The target is a response regulator receiver protein from Halobacteria: MGHDQNPTLLVVDDEREVADAYALRLRQRYDDVRTAYGGEECLHEMDDTVDVVLLDRRMPFSGDKVLTEIRDRGHDCQVIMVTAVNPGFDIVDMPFDDYLCKPIEKDDLFAAIEQQVTAASYDDPLSEFFSLTAKLSVLEAEHTPEQLEESSEYVRMQRRVAKLREGLEVPREDFERMVETFTAINRGEG

The starting minibinder is: MSRFRKFLALLARFFVFLLRQARRENPGANGREARRSRQRIIRQARQFVFSTLEAFLEREREEQ

Modelled complex:
């Protein structure tokens, strides 16, 4: 596939059967899929050859700590959190690239990985935009409007979105065309 | 990078619009089915945003 270059994937979950099941599924499309059955093993296996990490949050050695350590070591990998943990507003400041709530459909998993392989080449403004959409997506899906409006973290994210629009006038016709295109695709998708 | 920033502004506005639409079309607050439907629509919206961004970037490369 065009720019996917056959990335190296590392699946991290302390539940061996879960990690192995995800790895088996991923090997349908990717040649180099590795597993680590906990946070300590993940950090031992981690090096600059790993392109995408699929990281569970709820482990004895916390996935949140693993994420922090990966970033502190300066690894340039993309990190997708893959977990049954419902996202709280603590995720706003977490340095992951995407967040997927289990159970995850196969097509969604493959799409998320492909997106991160592409996003690895993004400059800082694109990376920030993409990260913001990931966080907004999960928080909007899991929280009521009242909960969102009461969260200082969510309000801060909305300010980030507003800043992306600051001083820029977007033609109404361009916006309406984008809505029409999405509606046509969504209708076909069902 | 005026074209690029205008494009990001368009995508940001569009994504927020889609989040609000998903909320309006799925008003059931706590049903498991309503949550799954919301998640699905929001994932589709994000995929569309990603695809639109990639098409824009591809055109920029070809024009340079």

All structures and effects on binding described here are computed by a model, and none is measured.

What happens if the binder takes F15→W on its first helix and R43→Y on its second? Computed binding goes down. F15 rests against the target's T133 and L136, while R43 only grazes its Y99 and L100. After the swaps, the model cannot place the binder reliably, so there are no new contacts to read. Tryptophan may be too bulky here, but either swap could be responsible. The starting design remains the parent, the best design so far and the one on which the next trial builds.

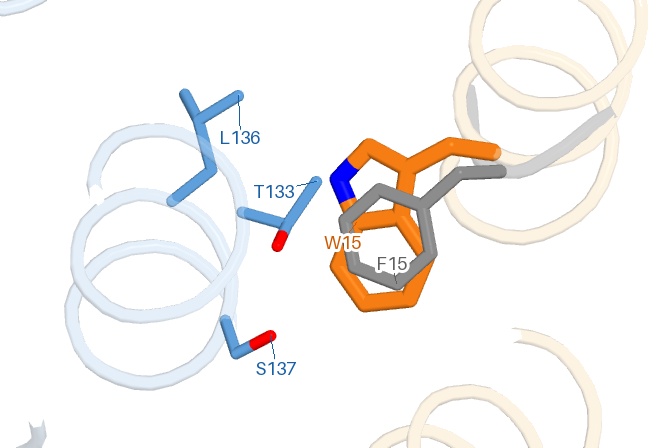
The binder's F15→W beside target T133, L136 and S137, with the old side chain gray, the new one orange and target residues blue. Only one of the repeated predictions is pictured each time, with dashes for its possible hydrogen bonds; the description keeps to bonds found in a majority of the models.

How about L18→F and L19→F, side by side on the binder's first helix? The pair comes out behind in the prediction and is dropped. In the parent, L18 meets the target's F182 and L19 lies against its E140. The variant has no trustworthy bound structure. Phenylalanine is hydrophobic like leucine, so the difficulty may lie in fitting larger, rigid rings into these spaces.

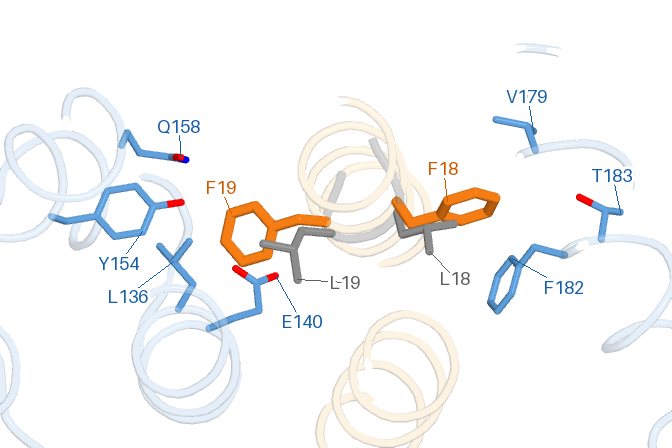
The binder's L18→F and L19→F among target residues including L136, E140, V179 and F182.

What do R13→A on the first helix and Q44→K on the second do? They are predicted to improve binding, and this design becomes the parent. Binder R13 holds its positive charge close to that of target R165. Alanine removes the charge, still touches target R165 and F175, and also meets V170. Binder Q44 only brushes target F182 and N186, whereas lysine forms a salt bridge with target E189. Less repulsion, added attraction or both could explain the gain.

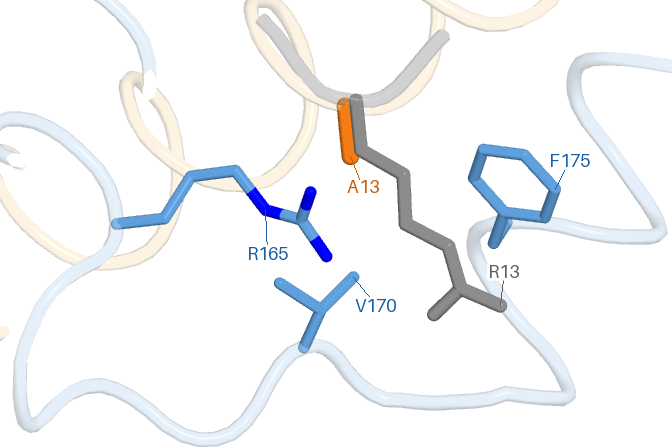
The binder's R13→A next to target R165, V170 and F175.

Does R38→M, on the binder's second helix, help or hurt? It is computed to be unfavorable, so arginine stays. R38 both touches target A141 and donates a hydrogen bond to its backbone. Methionine keeps the touch but cannot supply that bond, which probably accounts for some of the loss. Farther along, the hydrogen bond from binder Q47 to target Q115 also disappears.

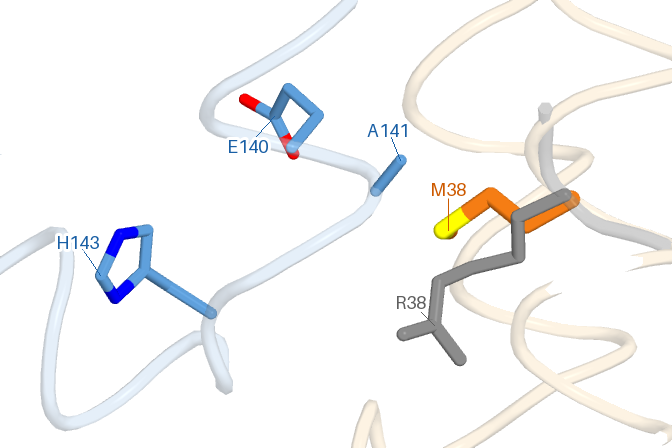
The binder's R38→M near target E140, A141 and H143.

What if the only swap is F15→H, on the first helix? Computed binding goes down sharply, and the parent stands. Histidine keeps phenylalanine's contact with target T133 and adds a hydrogen bond to S137, but no longer reaches L136. Meanwhile binder R46 loses its salt bridge with target D98 and its hydrogen bond to the backbone of target F130. In this parent, the new polar bond seems not to repay what is lost around it.

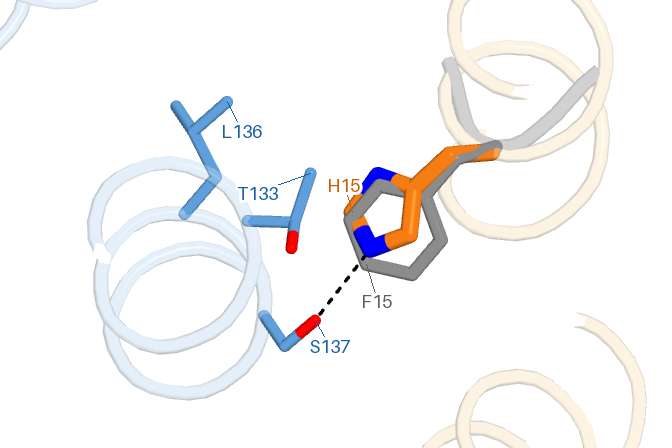
The binder's F15→H with target T133, L136 and S137.

And F14→V, one position earlier in the binder? This swap comes out ahead in the prediction and is carried forward. Phenylalanine touches the target's F175, M178, V179 and F182, a hydrophobic patch, while valine touches only F175 and M178. Other binder residues now join in, with F7 reaching target M178 and K44 reaching target F182, although contacts with target Q115 are lost. The smaller side chain may let the helices settle more comfortably against the patch.

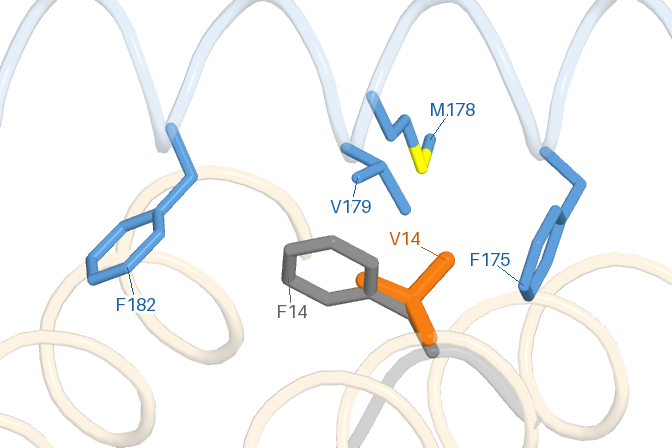
The binder's F14→V facing target F175, M178, V179 and F182.

How does the binder fare with R43→L and F50→L on its second helix? It falls far behind in the prediction, and neither swap is kept. In the current parent, R43 forms a salt bridge with target D98. Leucine cannot do so, and sits by target D108 and A112 instead. F50 spreads across target Y122, F129, F130 and T133, whereas L50 retains only F130 of these and shifts toward Q115 and T118. Binder F4 and L8 also lose contacts. The missing salt bridge is a plausible cause, but the trial does not separate the swaps.

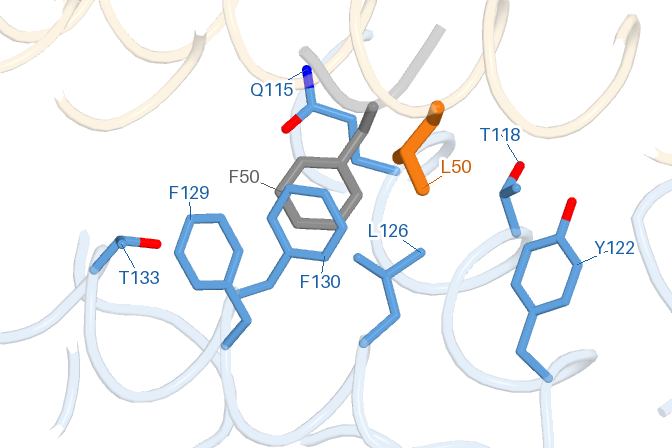
The binder's F50→L among target residues including Y122, F129, F130 and T133.

What if F50→L comes instead with K6→Y on the first helix and L57→I on the second? The combination is computed to be strongly unfavorable and is discarded. Binder K6 and L57 only skim the target, at L168 and L126 respectively, while F50 lies among its aromatic rings. The variant yields no dependable complex, so contacts cannot explain the result. F50→L is common to this trial and the previous one, but in neither is it tested alone.

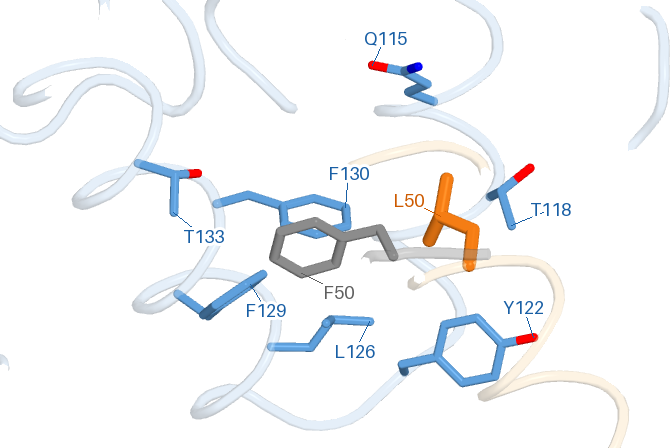
The binder's F50→L with nearby target residues including Y122, L126, F129 and F130.

What comes of R46→K, which trades one positive side chain for another on the second helix? The swap is predicted to impair binding, so the parent keeps R46. Lysine preserves the salt bridge with target D98. Arginine, however, also hydrogen bonds to target T133 and the backbone of F130, and lies against F130, T133 and A134. Lysine does none of this, suggesting that the site needs arginine's broad, flat head with its several donors as well as its charge.

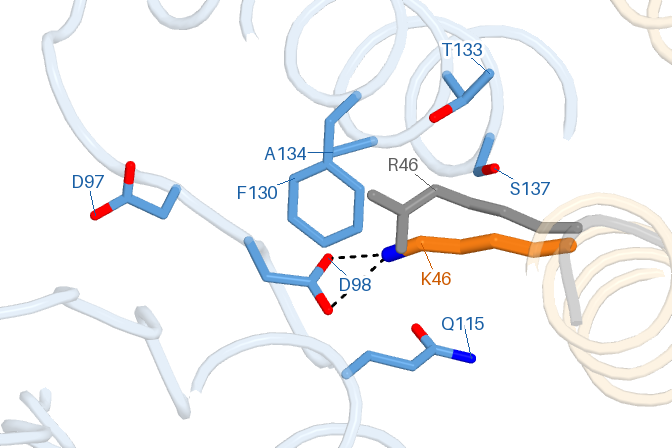
The binder's R46→K amid target residues including D98, F130, T133 and A134.

Where do A12→Q on the first helix and I42→R on the second lead? Computed binding goes down a long way, leaving the parent unchanged. Binder A12 touches target F129, while glutamine reaches target V161 and R165 and hydrogen bonds to the V161 backbone. Arginine keeps isoleucine's contacts with target S137 and A141 and adds E140. These local gains do not explain the drop. Disturbance elsewhere may contribute, since binder R46 no longer leans on target F130, nor binder F50 on target F129.

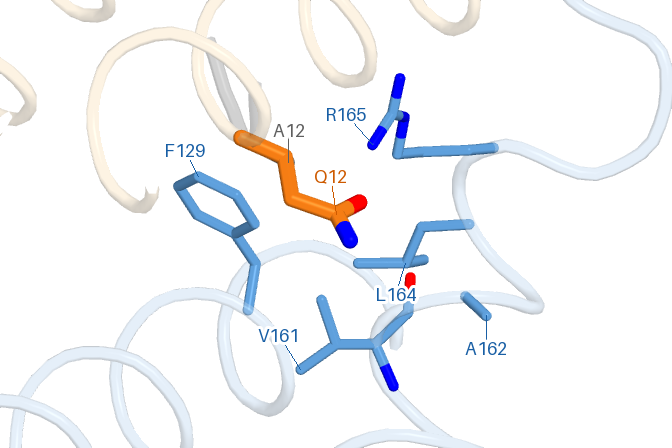
The binder's A12→Q near target F129, V161, L164 and R165.

What about A13→R together with L18→V, both on the first helix? They are predicted to impair binding severely and are set aside. Arginine retains alanine's contacts with target V170 and F175, but brings a positive charge back beside target R165. Valine still touches target F182, as leucine does, though with a shorter side chain. Charge repulsion would fit both this loss and the earlier gain with R13→A, but a second swap accompanies it each time.

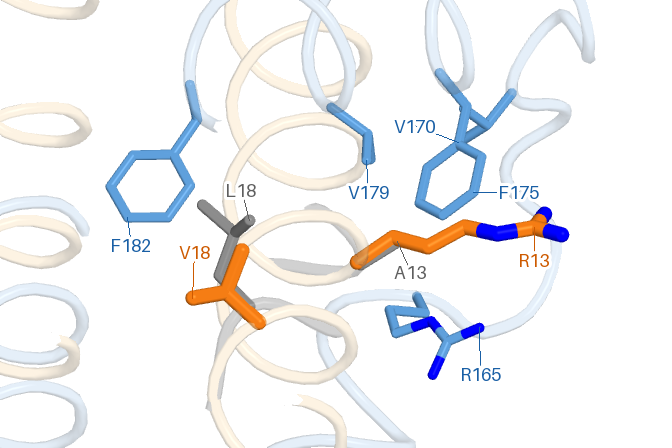
The binder's A13→R and L18→V with target R165, V170, F175, V179 and F182.

How do L53→D and E54→V, late in the second helix, turn out? They come out far behind in the prediction, and the parent stays. Binder L53 makes a hydrophobic contact with target L126, while E54 lies against target T118 and Y122 and hydrogen bonds to the tyrosine. The model finds no convincing placement for the variant. Aspartate would put a charge against a nonpolar surface, and valine's side chain cannot make the hydrogen bond, so either could be costly.

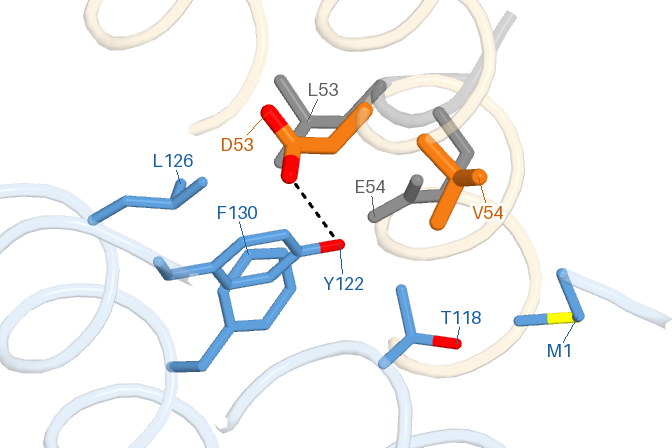
The binder's L53→D and E54→V near target T118, Y122, L126 and F130.

What follows from R35→Y and Q39→I, at the other end of that helix? Computed binding is about level, and the swaps are not adopted. Tyrosine gives up arginine's salt bridge with target E142 but touches C101, A141 and E142. Isoleucine extends glutamine's contact with target A141 to S137 and V138. Elsewhere, binder E54 loses its hold on target Y122. Wider packing may roughly offset the lost polar interactions.

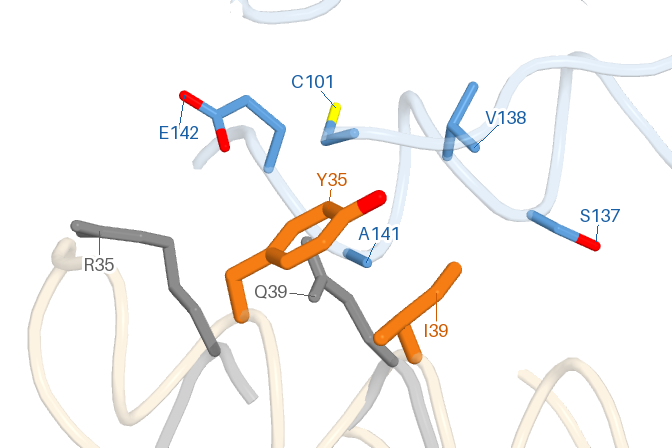
The binder's R35→Y and Q39→I beside target C101, S137, V138, A141 and E142.

What happens when F4→R is paired with F15→H on the first helix? Computed binding goes up, and both swaps enter the parent. Arginine keeps F4's contact with target L126 and adds a salt bridge to target D123. Histidine again hydrogen bonds to target S137, and this time retains both of phenylalanine's partners, T133 and L136. Since F15→H alone was strongly unfavorable, it is tempting to credit R4. Yet the parent has also acquired V14 next door, which may change how histidine fits.

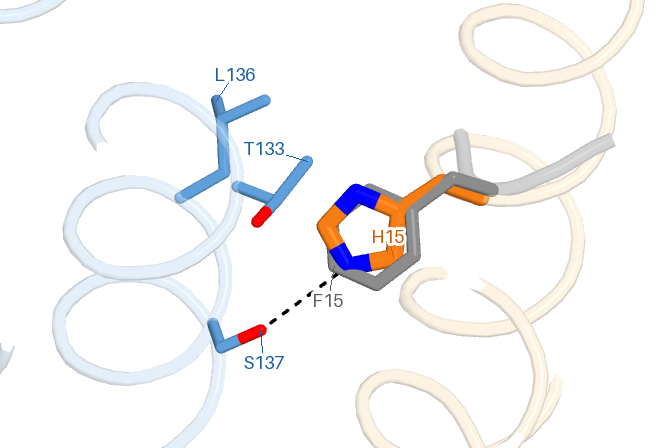
The binder's F15→H alongside target T133, L136 and S137.

And how does A12→Q on the first helix do with S37→R and F50→L on the second? The set is computed to be favorable and is kept. Where A12 now barely reaches target F129, glutamine lies against F129, V161 and L164. Binder position 37 has no stable contact with the target before or after. L50 keeps phenylalanine's contacts with target Q115 and F130 and exchanges T118 for F129. Fuller packing around target F129 may help, though no swap is isolated. Both A12→Q and F50→L appeared in earlier large losses, so a losing combination need not rule out its members.

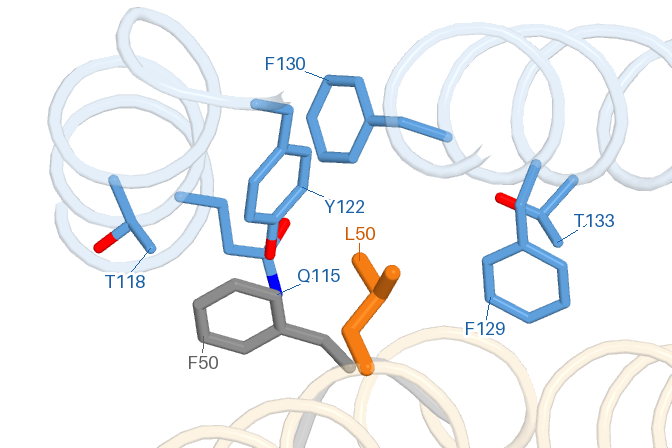
The binder's F50→L among target residues including Q115, T118, F129 and F130.

This design is the best overall and comes out far ahead of the start in the prediction. It carries F4→R, A12→Q, R13→A, F14→V, F15→H, S37→R, Q44→K and F50→L, giving: MSRRRKFLALLQAVHVFLLRQARRENPGANGREARRRRQRIIRKARQFVLSTLEAFLEREREEQ

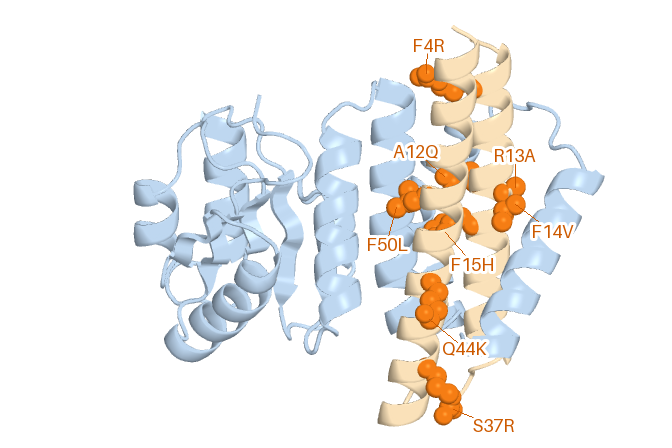
The whole final complex, with the target pale blue, the binder pale orange and the side chains that differ from the start as orange spheres.

What, then, does this target want? The predictions favor hydrophobic side chains over two patches. Binder L10, V14, F17, L18 and F48 cover the target's F175, M178, V179 and F182, with valine preferred to phenylalanine at 14. Binder L8, L11, V49, L50 and L53 cover the target's L126, F129 and F130, with Q12 alongside.

Around these patches, they favor well-matched polar groups. The clearest cases are binder arginines at 46, for target D98, T133 and the F130 backbone, and at 38, for the target's A141 backbone. Binder R4, R23, R35 and R43 also meet acidic target residues, and binder E54 bonds to target Y122. A small, neutral residue appears to suit binder position 13, while histidine at 15 depends on the rest of the design.

The predictions argue against lysine at binder position 46 and methionine at 38. Less firmly, because those swaps came in pairs, they discourage a positive charge beside target R165, tryptophan at binder position 15, aromatic rings at 18 and 19, arginine at 42, and giving up R43, L53 or E54.